User: The target is Group-specific protein, from Bacillales.

Target sequence: MGHIQTYDWTRNEQASAAKSLREIGIQEKRAVLDADHIIVLLPAGKGSHVELGLALGQGKKVHLYSPNEDVHHLENTTTFYHLPEVDLFIGTLDELIERISIFAT

Starting binder: MSEEEKREEKKIELIARLRASGVLANAEVFDAIGYTIEEMEEKVDALVELMRRSLERNRKKNPKYQIKPYGPQTPEELEEYARVLKEQQQ

Predicted starting complex, target first:
Amino acid sequence: MGHIQTYDWTRNEQASAAKSLREIGIQEKRAVLDADHIIVLLPAGKGSHVELGLALGQGKKVHLYSPNEDVHHLENTTTFYHLPEVDLFIGTLDELIERISIFAT
Amino acid sequence: MSEEEKREEKKIELIARLRASGVLANAEVFDAIGYTIEEMEEKVDALVELMRRSLERNRKKNPKYQIKPYGPQTPEELEEYARVLKEQQQ
């Protein structure tokens, strides 16, 4: 058996990394479940797609942005982008900002 | 540090700010649009301010209204979040 300090050092590094990811995941999950509005900018990574799924599962309205028409191509889309509770907007970020400003009024 | 590395670090920072304001985003959106670093900063600043104004307005109508941050809330959390994001982009 190695010294207790050796085990603590190795375990602390592994526990710190795992704890950080777990803490982030818990915070992200709770934020989605508690939020009144979800805004997703595409293209997005796997984490954002999981969060989109959580929002849809809670019956939340989602504002989904894409900078181009790629979301309509079979290789770039998923059926979940096209649900009635998803407000899919295609355009520039300037147009999105203007759209959200009108919505938030 | 190379210009490419500076750009990647800036993207991580800007994404953390977007997520903290309640906008789910990853660095891919900036690459898909083709923004320079300056353009990325400009648009992120505008979106973050817009979300802040929206929160203030909606709290006047409904004091319990929330835009929940999805990312780090403190400088320490931001550093940790950036590190995790860098590891996930390998």
């Amino acid at each position: 058996m190695g010294h207790i300090q050796t085990y603590d050092w190795t375990r602390n590094e592994q526990a710190s990394a795992a704890k950080s990811l777990r803490e982030i995941g818990i915070q992200e999950k709770r934020a989605v479940l508690d939020a009144d509005h979800i805004i997703v900018l595409l293209p997005a990574g796997k984490g954002s797609h999981v969060e989109l799924g959580l929002a849809l599962g809670q019956g939340k309205k989602v504002h989904l942005y894409s900078p181009n028409e790629d979301v309509h191509h079979l290789e770039n889309t998923t059926t979940f982008y096209h649900l009635p509770e998803v407000d899919l907007f295609i355009g520039t970020l300037d147009e999105l900002i203007e759209r959200i400003s009108i919505f938030a009024t | 540090m190379s210009e490419e590395e500076k750009r990647e670090e800036k993207k991580i920072e800007l994404i953390a700010r977007l997520r903290a304001s309640g906008v789910l985003a990853n660095a891919e959106v900036f690459d898909a649009i083709g923004y320079t670093i300056e353009e990325m900063e400009e648009k992120v600043d505008a979106l973050v301010e817009l979300m802040r104004r929206s929160l203030e307005r909606n709290r006047k109508k409904n004091p319990k209204y929330q835009i929940k941050p999805y990312g780090p809330q403190t400088p320490e959390e931001l550093e940790e979040y950036a590190r995790v994001l860098k590891e996930q982009q390998q």

Reply: All structures and binding outcomes here are computed predictions, not measurements.

User: What does V23M+N26W do to the starting binder?

Reply: Predicted binding is greatly reduced. Binder V23 originally rests against target I39 and L41, while binder N26 touches target A44 and hydrogen-bonds to S48. The variant cannot be placed reliably. The larger side chains may crowd this loop, though either mutation could be responsible. The start remains the running best.

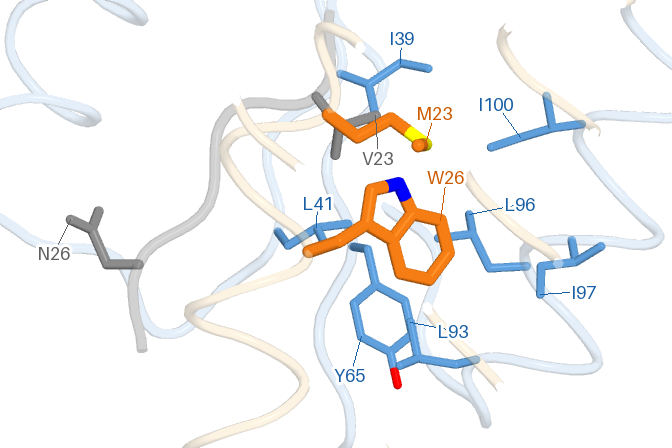
V23M+N26W is overlaid on the earlier pose, with old side chains gray, new ones orange and target residues, including I39 and L41, blue. The close-ups each come from a single predicted structure, whose polar contacts are dashed; the text goes by what most predictions agree on, which may be fewer bonds.

User: What about L18I+L47K?

Reply: This also sharply reduces predicted binding. Binder L18 only grazes target L41, but binder L47, in helix 3, lies against target I97. No dependable pose emerges for the variant. A charged lysine on that hydrophobic surface is a plausible cause, although it is not tested alone.

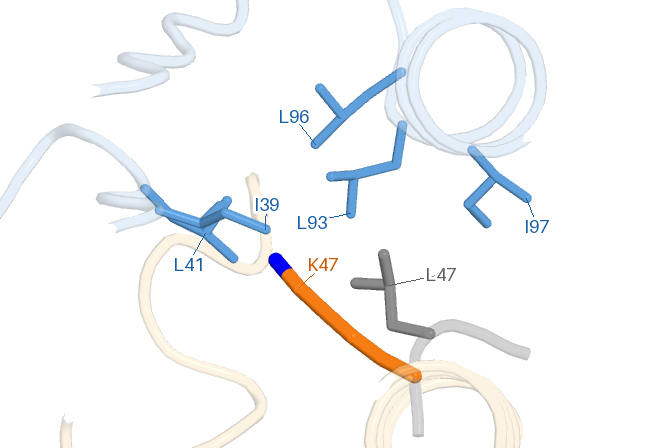
L47K is overlaid on the earlier pose near target L93, L96 and I97.

User: And V29D+E77A?

Reply: Predicted binding is reduced. Binder V29, in helix 2, meets target L42, whereas binder E77 has no consistent partner. The variant's placement is uncertain, so I can only infer that burying aspartate against a leucine is costly.

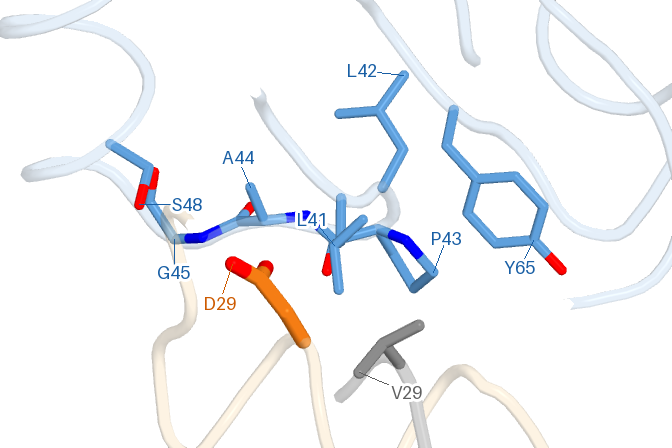
V29D is superimposed on the earlier pose beside target L41, L42 and P43.

User: How does V23I+L24S fare?

Reply: It improves predicted binding and becomes the running best. Binder I23 keeps valine's contacts with target I39 and L41, using a slightly larger side chain. Binder S24 retains the backbone hydrogen bonds to those residues and the contact with target V40. Where leucine pressed against target I38 and E51, serine hydrogen-bonds to target S48 and E51. A hydroxyl plausibly suits that polar spot better, though this trial cannot divide the credit.

The pose also shifts: binder Q66 gains hydrogen bonding to target D36, while binder R19 loses its links to target S48 and E51.

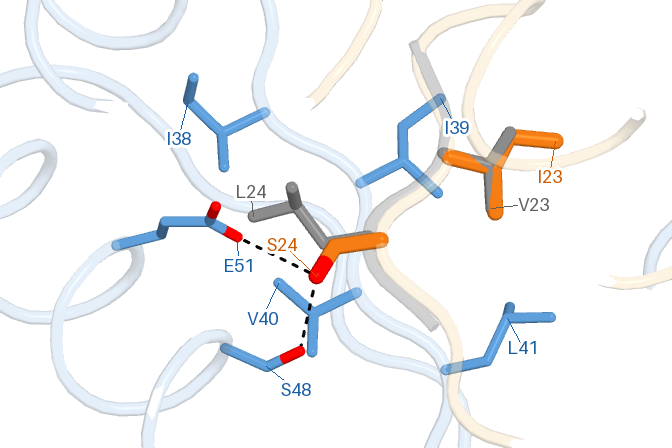
V23I+L24S is shown with target I38, I39, V40, L41, S48 and E51.

User: Building on that, what does E28W+Y70N do?

Reply: Predicted binding is essentially unchanged. Binder W28 extends glutamate's contact with target P43 to A44 and G45. Binder N70 trades tyrosine's contact with target E51 for a hydrogen bond to the backbone of target Q27. The binder shifts, gaining and losing contacts elsewhere, so the effects may cancel. Neither mutation is kept.

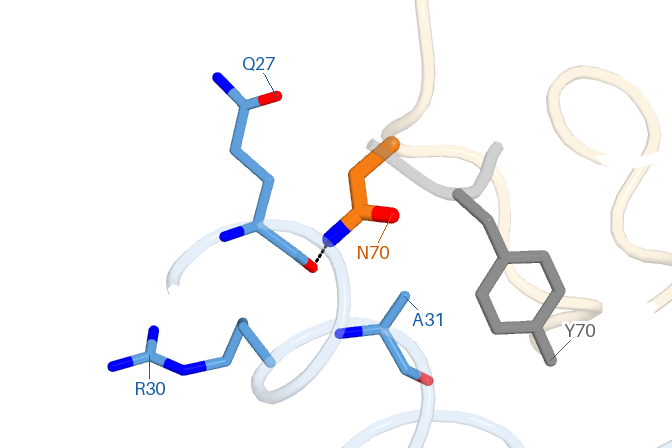
Y70N appears near target Q27, R30 and A31, with the old binder overlaid on the new pose.

User: What happens with K64I+P72D?

Reply: There is a large reduction in predicted binding. Binder K64 brushes target D36 and binder P72 rests on target I24, but neither replacement holds a contact. The pose moves, and binder Y65 loses target D36 and H37. Removing proline's rigidity or lysine's charge may unsettle this loop, and the pair is dropped.

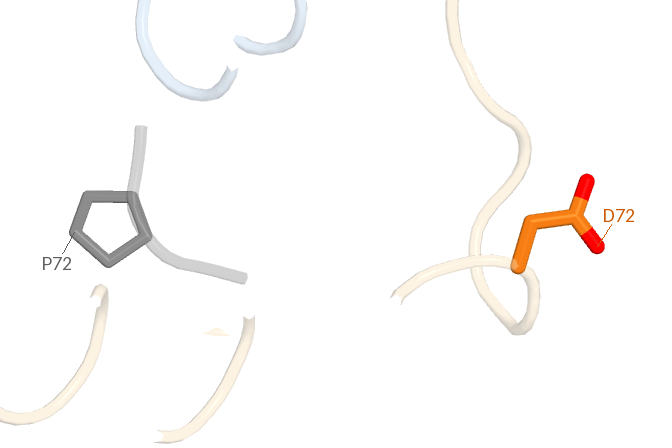
P72D is shown with the old binder overlaid on the new pose and no target residue close enough to draw.

User: And K43R+Q88E?

Reply: The pair leaves predicted binding about the same and is not kept. Like lysine, binder R43 forms a salt bridge with target D94 and touches L93 and I97, suggesting that either positive side chain serves. Binder E88 only skims target L21, which glutamine lay against.

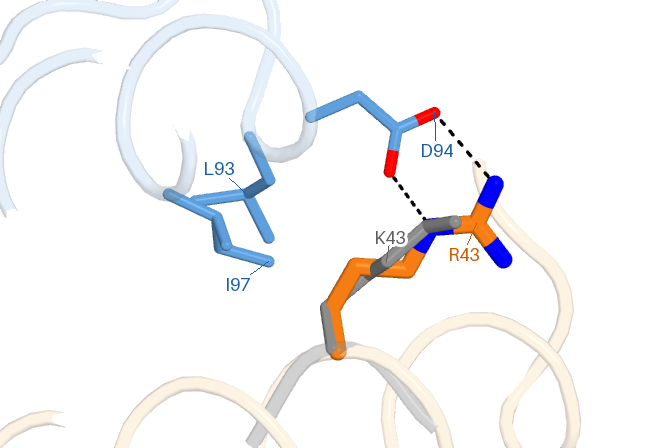
K43R is shown beside target L93, D94 and I97.

User: What does A32L+K64I give?

Reply: Predicted binding is reduced, so the running best stands. Binder L32 keeps alanine's contact with target P43 and also reaches P67, while binder I64 loses lysine's faint touch on target D36. The pose shifts, and binder Y65 again leaves target D36 and H37. That loss accompanies both K64I trials, which casts suspicion on the mutation without isolating it.

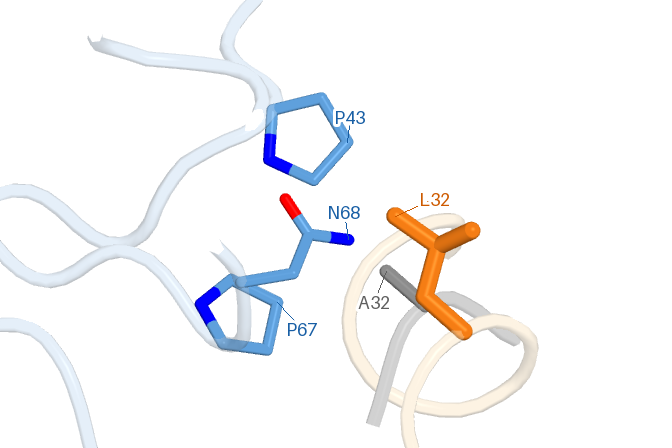
A32L is shown with target P43, P67 and N68.

User: What about Q88E alone?

Reply: Predicted binding is effectively unchanged, and the mutation is not adopted. Here both glutamine and glutamate at binder position 88 touch target L21. Their similar shape may matter more than their charge.

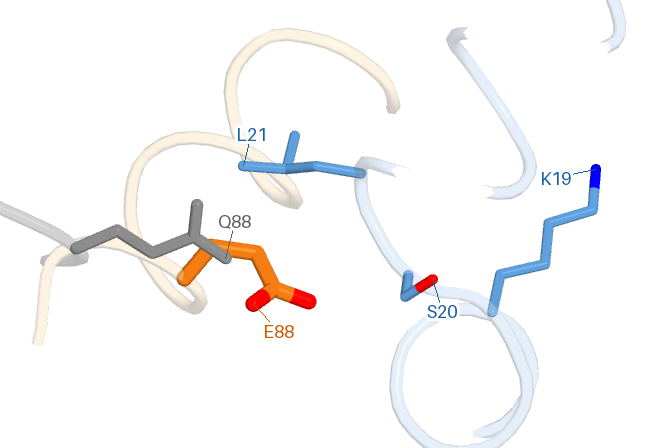
Q88E appears near target K19, S20 and L21.

User: How does N26S+N58M do?

Reply: Predicted binding is improved, making this the running best. Binder N26 had only glancing contacts after the earlier shift. The shorter S26 sits against target A44 and hydrogen-bonds to target S48 and the G45 backbone. In helix 3, binder N58 had no steady partner, whereas M58 reaches target A104. Binder R19 also regains its salt bridge with target E51. A closer polar fit, added nonpolar contact or both could explain the gain.

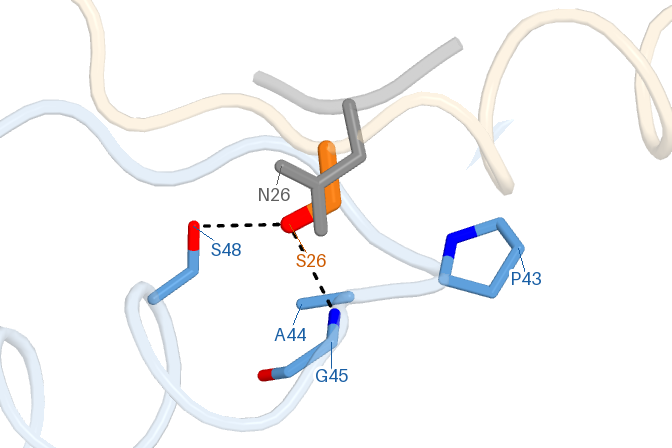
N26S is shown with target P43, A44, G45 and S48.

User: What if I23V restores the original valine?

Reply: That reduces predicted binding, so isoleucine stays. Both side chains touch target I39 and L41. Elsewhere, binder K61 loses a hydrogen bond to the target T105 backbone, and binder K43 gains packing against target D94. The local contacts do not explain the result, but isoleucine's extra carbon may fill the hydrophobic site better.

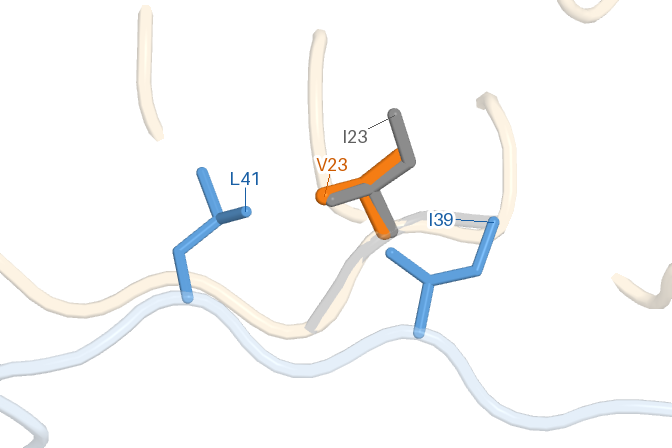
I23V is shown against target I39 and L41.

User: And Y70L?

Reply: Predicted binding stays about level. Binder Y70 lies against target A31, V32 and E51, which leucine hardly reaches. Binder Q73 picks up target G47, while binder Y81 loses target I24. Together with the Y70N trial, this suggests the ring is dispensable, though the running best retains it.

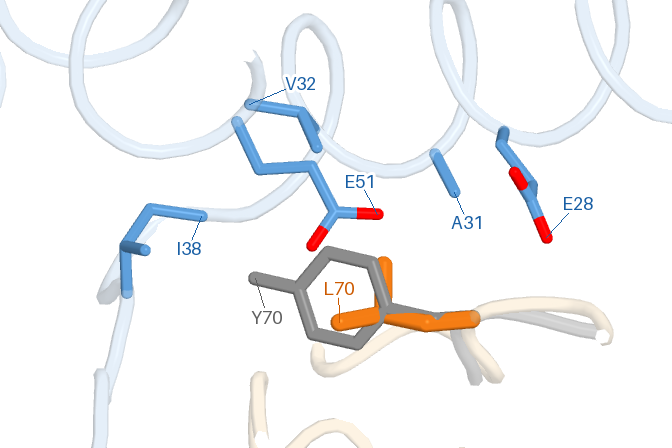
Y70L appears with target E28, A31, V32 and E51.

User: What comes of L50Y+K64V?

Reply: Predicted binding is greatly reduced, and both mutations are discarded. Binder L50 contacts target I97, I100 and S101, but tyrosine keeps only S101. Binder V64, like lysine, merely grazes target D36, and binder Y35 loses target L93. The bulky ring may fit poorly between the helices, although K64V could contribute.

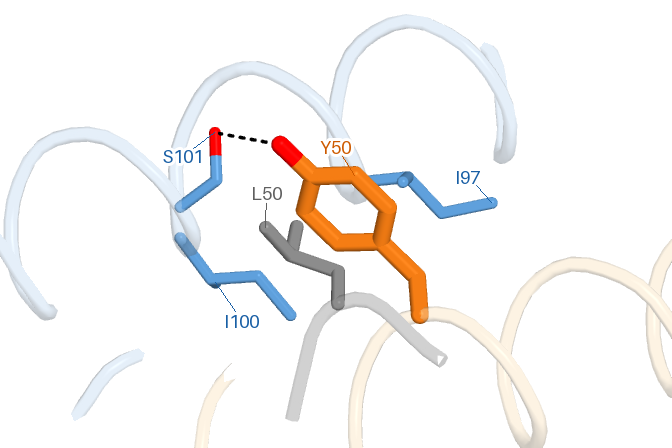
L50Y is shown beside target I97, I100 and S101.

User: What about L50A?

Reply: This improves predicted binding and is carried forward. Of leucine's partners, binder A50 keeps only target I100, but its neighbours gain: binder A46 meets target I97, binder L47 reaches target L96, and binder M51 touches target I100. Binder K61 loses its bond to the target T105 backbone. A smaller side chain seemingly lets helix 3 settle more snugly against the target helix.

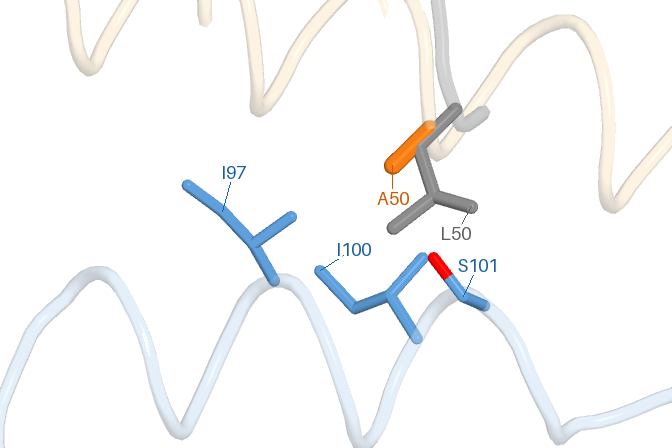
L50A is shown beside target I97, I100 and S101.

User: How does I23M+A46G fare?

Reply: Predicted binding is reduced, and the running best stands. Binder M23 keeps target I39 but loses isoleucine's contact with L41. Binder G46 scarcely reaches target I97, which alanine's methyl group touched. Either loss could matter, and glycine may also destabilize the helix.

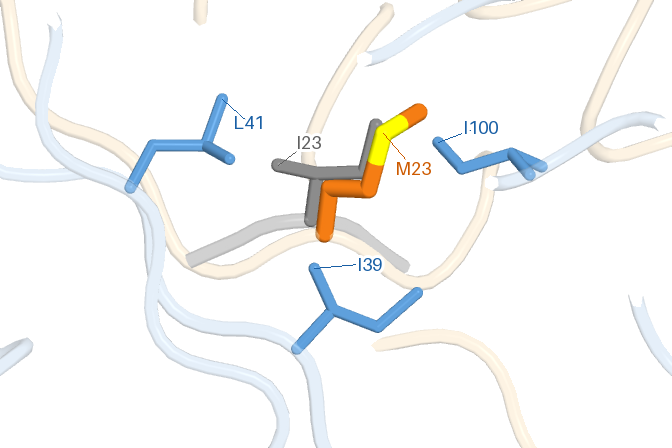
I23M is shown with target I39, L41 and I100.

User: And M58Y+G71N?

Reply: There is no appreciable change in predicted binding, so neither is kept. Binder M58 now lies against target H37, F103 and A104. Tyrosine keeps A104 and exchanges the others for packing and a hydrogen bond with target D36, perhaps an even trade. Binder N71 loses only glycine's marginal contact with target Q27.

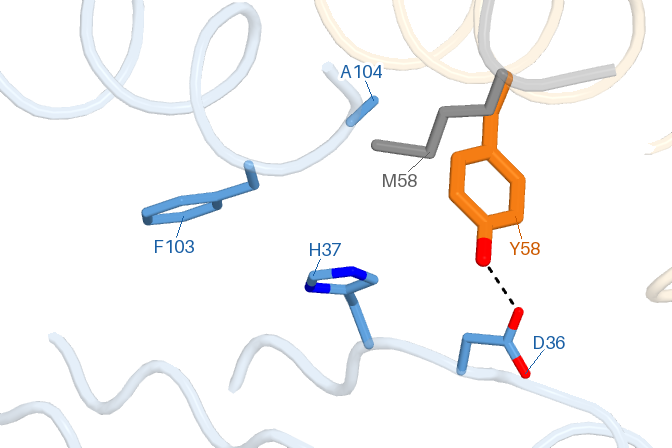
M58Y appears among target D36, H37, F103 and A104.

User: What does G22V+A46M do?

Reply: It reduces predicted binding greatly and is set aside. Binder G22 just brushes target I39, and binder A46 rests on target I97. The variant has no trustworthy pose. Valine may restrict a loop that needs glycine's flexibility, or methionine may wedge the helices apart, but the trial cannot distinguish these.

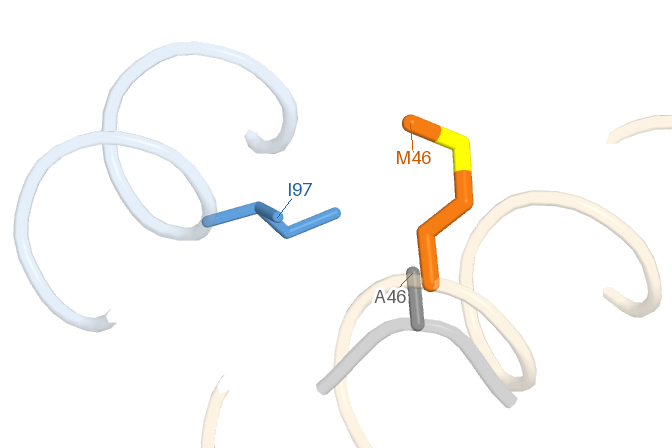
A46M is shown next to target I97.

User: Which design is best overall?

Reply: The binder carrying V23I+L24S+N26S+L50A+N58M. Its predicted binding is greatly improved over the start, and its interface is modelled with confidence.

Final sequence: MSEEEKREEKKIELIARLRASGISASAEVFDAIGYTIEEMEEKVDALVEAMRRSLERMRKKNPKYQIKPYGPQTPEELEEYARVLKEQQQ

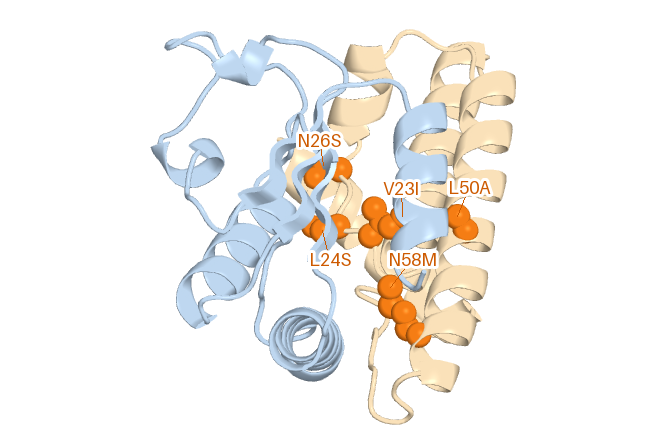
The whole final complex shows the target in pale blue, the binder in pale orange and side chains that differ from the start as orange spheres.

User: What does this target want from a binder?

Reply: The predictions favor a binder loop that pairs its backbone with the target strand at I39 and L41. Isoleucine is preferred at binder position 23, with serines at 24 and 26 hydrogen-bonding around target G45, S48 and E51, although neither serine is tested alone. Binder R19 supplies a positive charge for target E28 and E51.

Along binder helix 3, they favor small alanines at 46 and 50 beside hydrophobic L47 and M51, facing target L96, I97 and I100. Lysine or arginine at binder position 43 pairs with target D94, and methionine or tyrosine at 58 reaches target A104. Nonpolar binder V29 covers target L42 and P43, while binder positions 70 and 88 tolerate the substitutions tried.

The predictions argue against extra bulk at binder positions 22, 26, 46 and 50, methionine at 23, glycine at 46, charge at 29 or 47, and replacing K64 or P72. These cautions rest mostly on paired mutations, so the evidence is firmest for isoleucine over valine at 23 and alanine over leucine at 50.